# Side-chain changes in a minibinder against a Pseudonocardiaceae polyketide cyclase/dehydrase/lipid transport protein

The target was a polyketide cyclase/dehydrase/lipid transport protein from Pseudonocardiaceae.

Target sequence: MPKVNATATVPASPAHTWAVASDLTRFDEWMTLHDGWRGELPTEIGRGTSLTSVVKVMGLRNRVSWLVESYTPPSALTIKGRGVGGVTVALTLSIRSAGGGAAVTIDAEVTGRPLFGPVGMAVGRAVRADVRRSVAALADLVR

Starting minibinder sequence: GLEELKAIHARATRRRRELAASGSVSEEALQSMAFKLKIISFFLRFPDPVDYPRIRRILEGRAQ

The two are predicted to dock like this:
């Protein structure tokens, strides 16, 4: 079961970092896995909010139906999604104070029957690469 | 179509096995080929036609 994470330290305040990172309309600016939301985005986010997006791996697309599992502004957001083929995804965005700025962590867990064995290892590796790139891009965006 | 892409994927998989057996390419190249083939195998089981041109390009060695 692939679990991946990445953390970056940013010079922006935790509050500013949260405002950027939690703004769903800005995901395409930094979240490299993201290939758009589908349907209308809600005006407010909270536990139980439903969202649909397309995620991409190597430019190949999978539509994901997300449920917000927890929403704790200004520090944490967890969403859990179900994708095509019975794939389950859990993403957690966490922000904390660090050294006069903030530390941003993204945790991703991808599971499901199609991901058993070498395919799952490859998908996990690809997701890890995108998570690392995304955190770095967010750090650049909030600078 | 999908059946053509599955055939191309099968040929690429066989070619990688042949290259591995011959020792004519680096281990890094073999791992890169294997990685791409595994990702594509998932998407060929759950196909979306919007992906077909990109899948073909990856299998034929033309990245976007």
């Amino acid at each position: 079961m692939p679990k991946v994470n990445a953390t970056a330290t940013v010079p922006a305040s935790p509050a500013h970092t949260w405002a950027v990172a939690s703004d769903l309309t800005r995901f395409d600016e930094w979240m490299t896995l993201h290939d758009g939301w589908r349907g209308e985005l809600p005006t407010e986010i909270g536990r139980g909010t439903s969202l649909t997006s397309v995620v991409k791996v190597m430019g190949l697309r999978n539509r994901v139906s997300w449920l917000v599992e927890s929403y704790t502004p200004p520090s944490a957001l967890t969403i859990k999604g179900r994708g095509v083929g019975g794939v389950t995804v859990a993403l957690t965005l966490s922000i904390r104070s660090a050294g006069g700025g903030a530390a941003v962590t993204i945790d991703a867990e991808v599971t499901g029957r199609p991901l058993f064995g070498p395919v799952g290892m490859a998908v996990g590796r690809a997701v890890r690469a995108d998570v690392r790139r995304s955190v770095a891009a967010l750090a650049d965006l909030v600078r | 179509g999908l059946e053509e892409l599955k055939a191309i994927h099968a040929r690429a998989t066989r070619r990688r096995r042949e290259l591995a057996a011959s020792g004519s390419v680096s281990e890094e190249a073999l791992q890169s080929m294997a990685f791409k083939l595994k990702i594509i195998s998932f998407f060929l089981r759950f196909p979306d036609p919007v992906d077909y041109p990109r899948i073909r390009r990856i299998l034929e060695g033309r990245a976007q």

All structures and binding outcomes described here were predicted by computation rather than measured.

## Phe43Tyr

Phe43Tyr, in the binder's second helix, was expected to give a weaker binder. Phe43 lay against target Leu60 and Arg61, whereas the tyrosine could not be placed reliably. Its hydroxyl may have been poorly accommodated, though no contacts were available to test that idea. The starting design remained the reference.

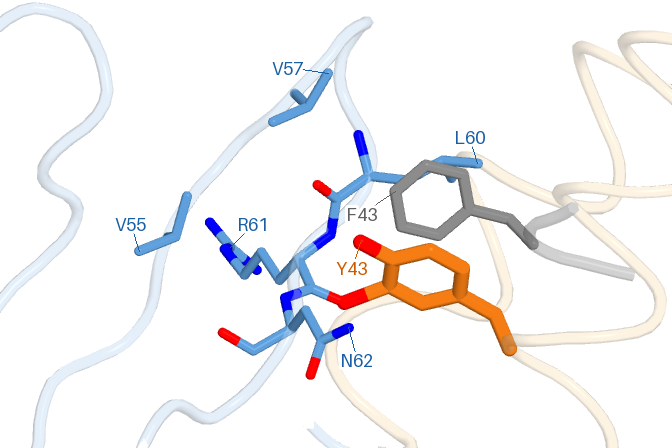
Phe43Tyr, with the old side chain in gray, the new one in orange, and target Val55, Val57, Leu60, Arg61 and Asn62 in blue. Only one of the repeated predictions is pictured each time, with dashes for its possible hydrogen bonds; a bond that most other predictions lack is treated as absent in the text.

## Asp51Asn

The predicted effect of Asp51Asn, in the third helix, was large and positive. Both residues touched target Leu60 and hydrogen-bonded to the backbone of target Arg61, but asparagine gave up the salt bridge to that arginine. A neutral amide, cheaper to remove from water than a carboxylate, may have better suited the close approach to this strand. The variant became the reference.

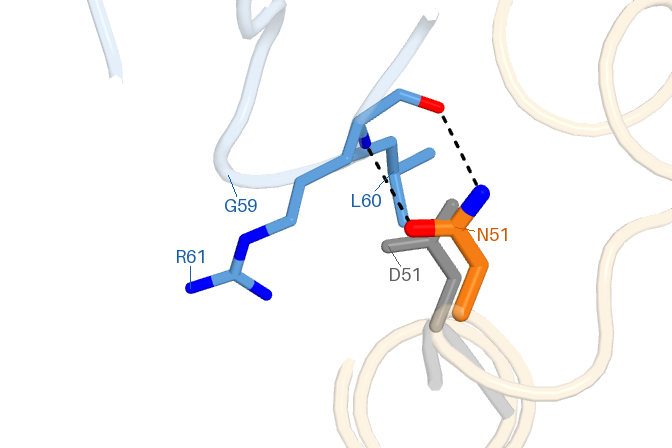
Asp51Asn beside target Gly59, Leu60 and Arg61.

## Phe35Asp

With Phe35Asp in its second helix, the design was expected to be a stronger binder. The ring had covered target Met58, Ala122, Arg125 and Ala126. Aspartate kept the Ala122 contact and formed a salt bridge with Arg125, which plausibly outweighed the lost packing. This change was carried forward alongside Asp51Asn.

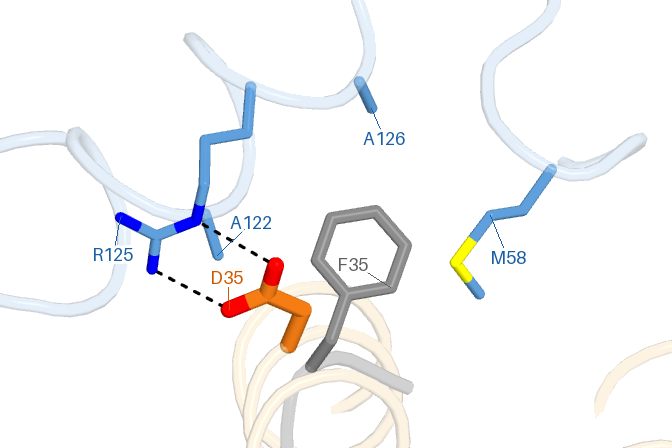
Phe35Asp with target Met58, Ala122, Arg125 and Ala126.

## Phe46Glu

Phe46Glu, in the loop after the second helix, had a negative predicted effect. Phenylalanine rested on target Gly85 and Pro114, while glutamate reached only Gly85. Aromatic rings stack well against proline, and a carboxylate was probably a poor substitute.

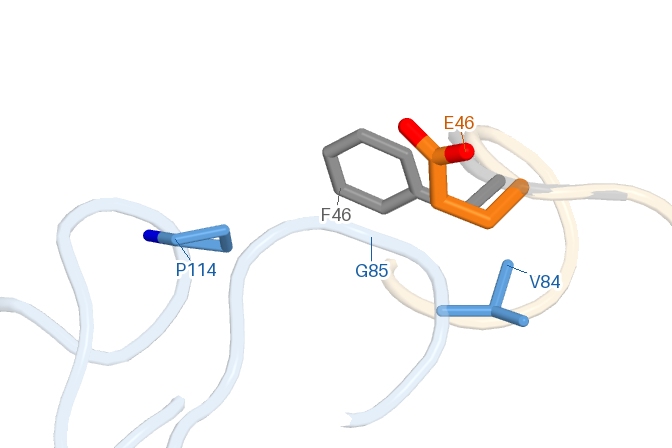
Phe46Glu near target Val84, Gly85 and Pro114.

## Asn51Asp

The reversal Asn51Asp was expected to produce a much weaker binder. Asparagine's contact with target Leu60 and its hydrogen bond to the target's Arg61 backbone disappeared. Unlike in the starting design, aspartate found no lasting partner. The amide was thus preferred with either phenylalanine or aspartate at binder position 35.

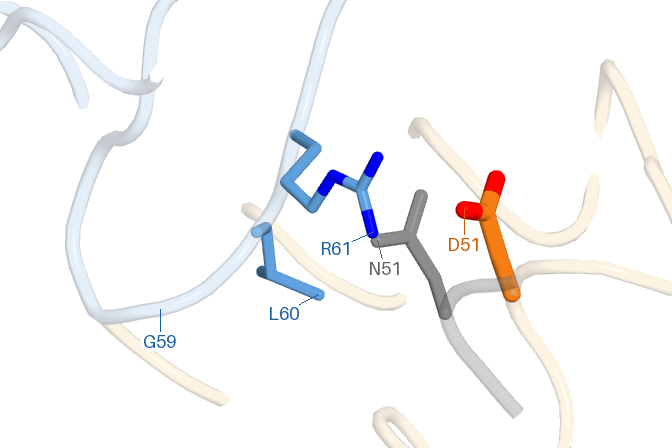
Asn51Asp beside target Gly59, Leu60 and Arg61.

## Phe46Tyr

The predicted effect of Phe46Tyr was neutral. Tyrosine preserved the binder loop's contacts with target Gly85 and Pro114 and also reached Val84. Set beside the glutamate result, this suggested that the ring mattered and the hydroxyl was merely tolerated. The reference kept Phe46.

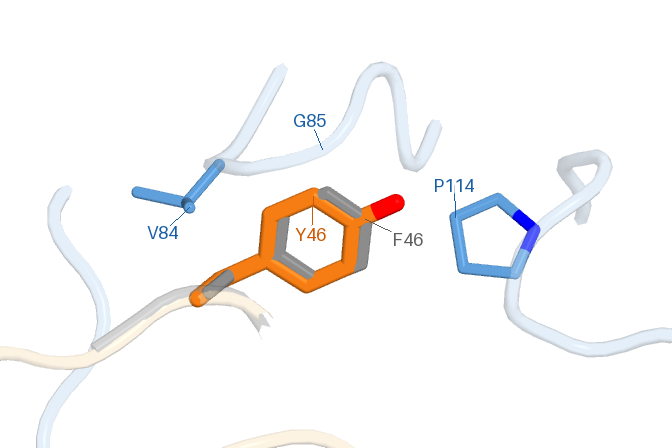
Phe46Tyr near target Val84, Gly85 and Pro114.

## Ile39Trp

A much weaker binder was expected from Ile39Trp, in the second helix. Isoleucine spanned target Val57 and Met58 on one side and Ala122 and Val123 on the other. Tryptophan lost Ala122 but added target Leu60, Val119 and a hydrogen bond to the Val57 backbone. Its bulk apparently disturbed its neighbors: binder Lys36 and Arg54 lost their hold on target Met58, and Arg54 approached the like charge of target Arg61.

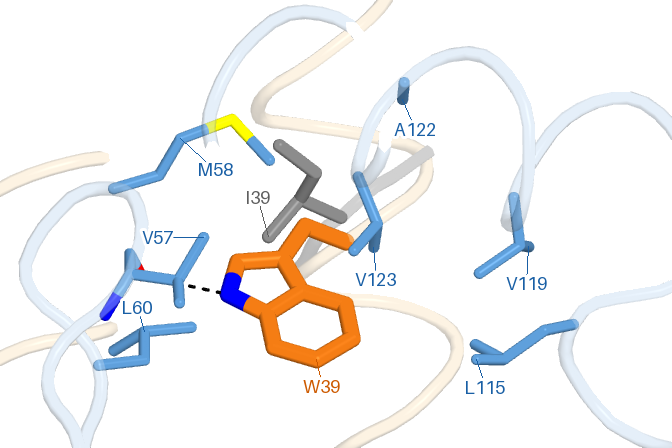
Ile39Trp among target Val57, Met58, Leu60, Val119, Ala122 and Val123.

## Phe43Trp

Phe43Trp left predicted binding about the same. In the reference, phenylalanine touched only target Leu60, whereas the indole extended to Arg61, Asn62 and Val84 as well. Losses elsewhere, including the contact between binder Ile55 and target Leu60, may have offset this wider reach. The change was not kept.

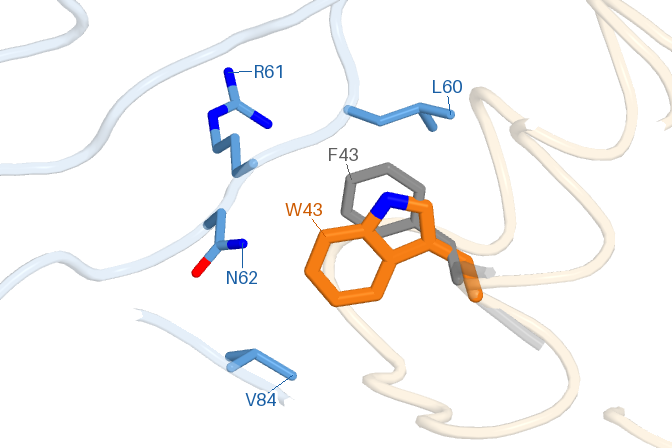
Phe43Trp with target Leu60, Arg61, Asn62 and Val84.

## Arg54Gln

For Arg54Gln, in the third helix, the predicted effect was negligible. Glutamine reproduced arginine's hydrogen bond to the backbone of target Met58 and its contact with Leu60, and added Gly59. A hydrogen-bond donor without a charge therefore seemed sufficient, although Arg54 stayed in the reference.

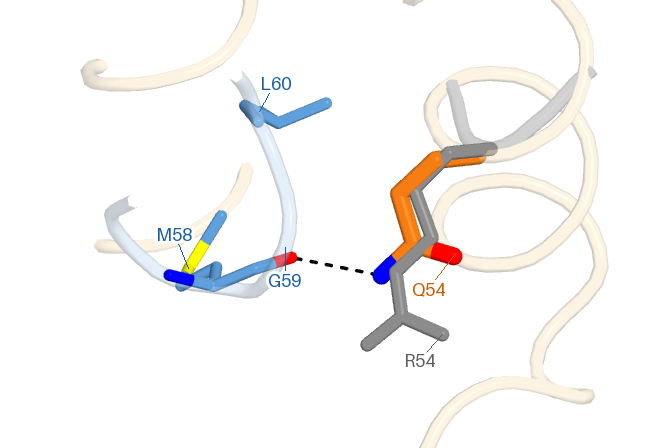
Arg54Gln beside target Met58, Gly59 and Leu60.

## Asp35Glu

Lengthening the acid through Asp35Glu had a negative predicted effect. Glutamate retained both the contact with target Ala122 and the salt bridge to target Arg125, and also lay against that arginine. The contacts did not explain the decline, although ordering a more flexible side chain may have carried a cost.

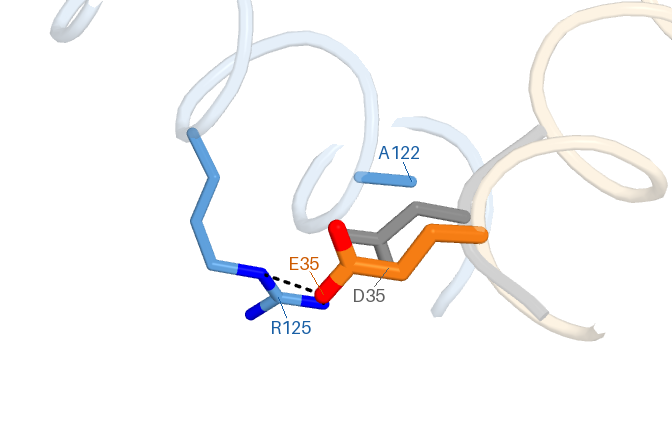
Asp35Glu with target Ala122 and Arg125.

## Gln31Glu

The Gln31Glu variant was expected to be neither a stronger nor a weaker binder. Glutamine, in the second helix, only grazed target Arg125, while glutamate formed a salt bridge with it. Binder Asp35 already paired with that arginine, so another acid perhaps had little to add. The reference was unchanged.

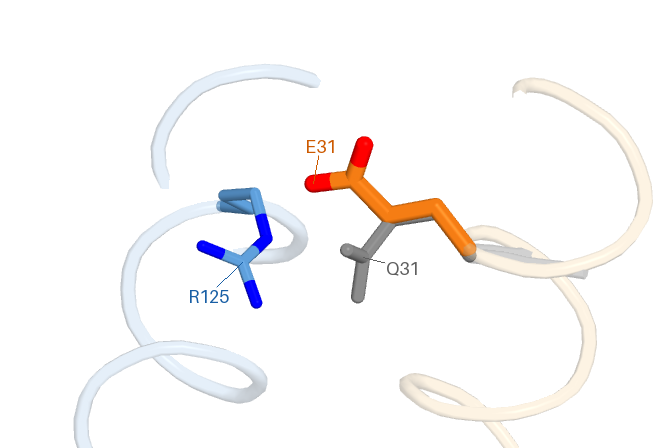
Gln31Glu beside target Arg125.

## Lys36His

Lys36His, also in the second helix, was expected to yield a weaker binder. Histidine kept lysine's contact with target Met58 and added a hydrogen bond to its backbone. However, binder Arg54 lost its own bond to that backbone, and binder Ile39 parted from target Val57, suggesting an unfavorable exchange.

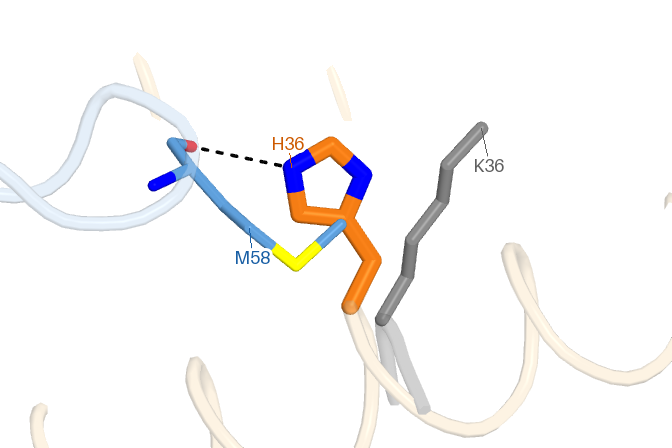
Lys36His beside target Met58.

## Phe42Trp

The predicted effect was negative for Phe42Trp, late in the second helix. Phenylalanine sat against target Val87 and Pro114. Tryptophan kept Val87 but traded Pro114 for target Leu115, Val119 and Val123. Binder Phe46 also lost Pro114, so uncovering the proline may have cost more than the new contacts returned.

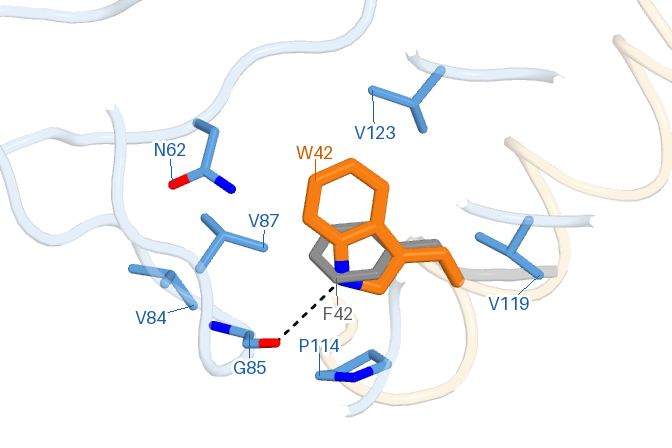
Phe42Trp among target residues including Val87, Pro114, Val119 and Val123.

## Ile39Leu

Ile39Leu was expected to make the design a weaker binder. Leucine held target Val57 and Met58 and gained Leu60, but no longer reached Ala122 and Val123 on the target helix. Since the two side chains are isomers, their branching probably decided whether both surfaces could be engaged.

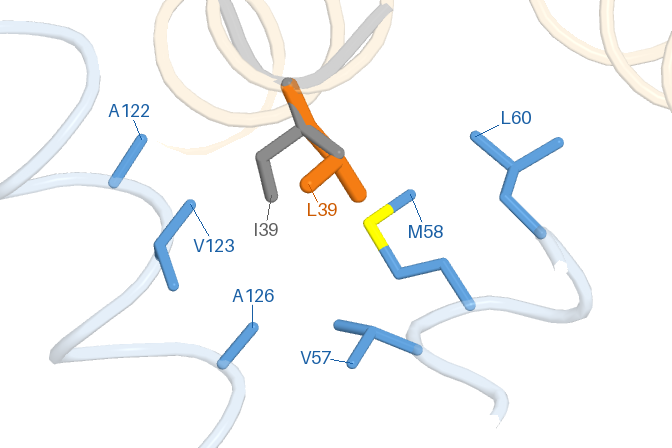
Ile39Leu among target Val57, Met58, Leu60, Ala122, Val123 and Ala126.

## Asn51Ala

Asn51Ala had a strongly negative predicted effect. Alanine neither maintained the contact with target Leu60 nor replaced the hydrogen bond to the target's Arg61 backbone. Asparagine's advantage thus appeared to require the amide itself, beyond the mere absence of charge.

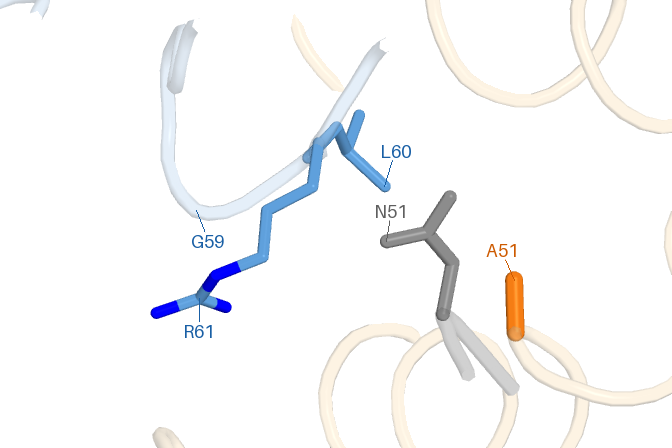
Asn51Ala with target Gly59, Leu60 and Arg61.

## Asn51His

With Asn51His, a much weaker binder was expected. Histidine only brushed target Arg61, losing asparagine's backbone hydrogen bond and its contact with target Leu60. Imidazole can donate and accept hydrogen bonds, but its geometry presumably did not fit this strand.

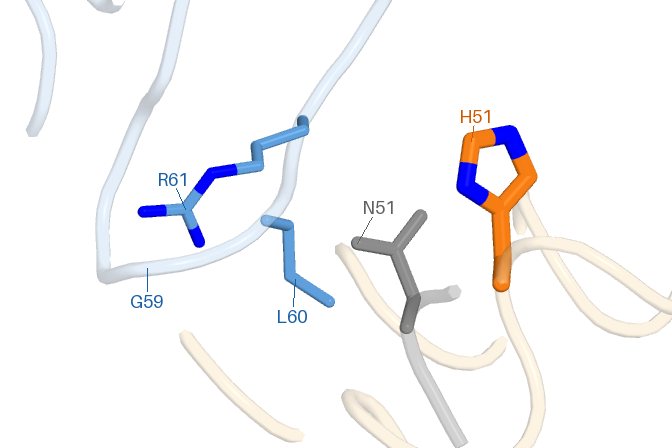
Asn51His with target Gly59, Leu60 and Arg61.

## Ile55Arg

The predicted effect of Ile55Arg, in the third helix, was large and negative. Isoleucine had leaned on target Leu60, whereas arginine made no persistent contact. The binder shifted, separating its Asn51 from target Leu60 and its Ile39 from target Val57 and Ala122. A long, charged side chain likely could not provide the nonpolar support that held the helix in place.

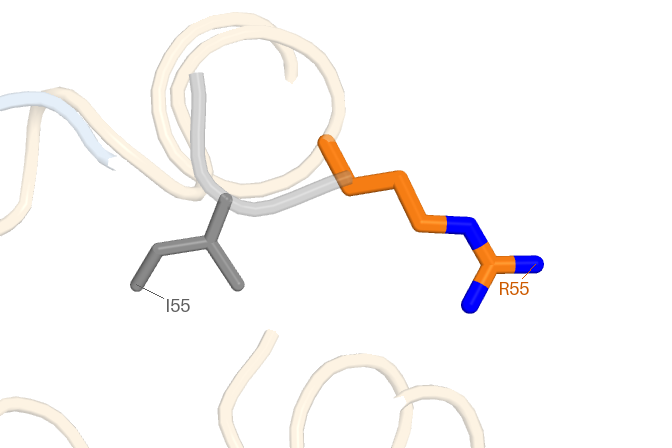
Ile55Arg, with the reference binder overlaid on the variant's pose and no target residue near enough to be drawn.

## The final design

The best design was Phe35Asp + Asp51Asn. It was expected to be a much stronger binder than the starting design, and its interface was modelled with confidence.

Final sequence: GLEELKAIHARATRRRRELAASGSVSEEALQSMADKLKIISFFLRFPDPVNYPRIRRILEGRAQ

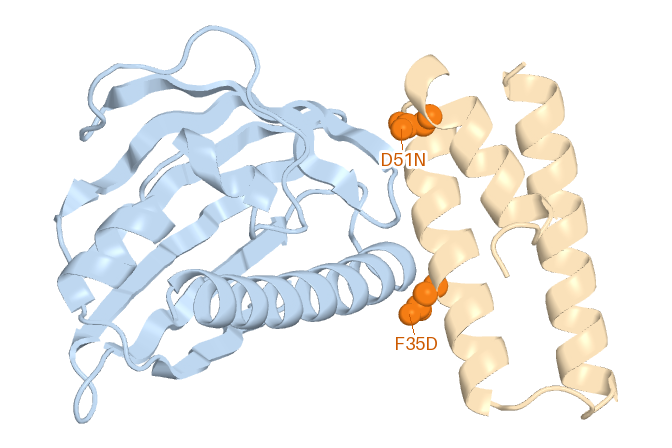
The final complex, with the target in pale blue, the binder in pale orange, and binder Asp35 and Asn51 as orange spheres.

## What this target wants from a binder

The predictions favored a nonpolar core flanked by closely fitted polar groups. At binder position 51, asparagine bonded to the target's Arg61 backbone and far surpassed aspartate, alanine and histidine. At binder position 35, aspartate facing target Arg125 was preferred to glutamate or phenylalanine.

In the core, they favored binder Ile39 between target Val57 and Val123, binder Phe42 against target Val87 and Pro114, and binder Ile55 on target Leu60. The binder tolerated tryptophan at 43, tyrosine at 46, glutamine at 54 and glutamate at 31, without clear gain.

The predictions argued against tryptophan at binder positions 39 and 42, leucine at 39, tyrosine at 43, histidine at 36, glutamate at 46 and arginine at 55. Extra contacts or salt bridges did not reliably improve predicted binding, particularly when neighboring residues lost their own partners.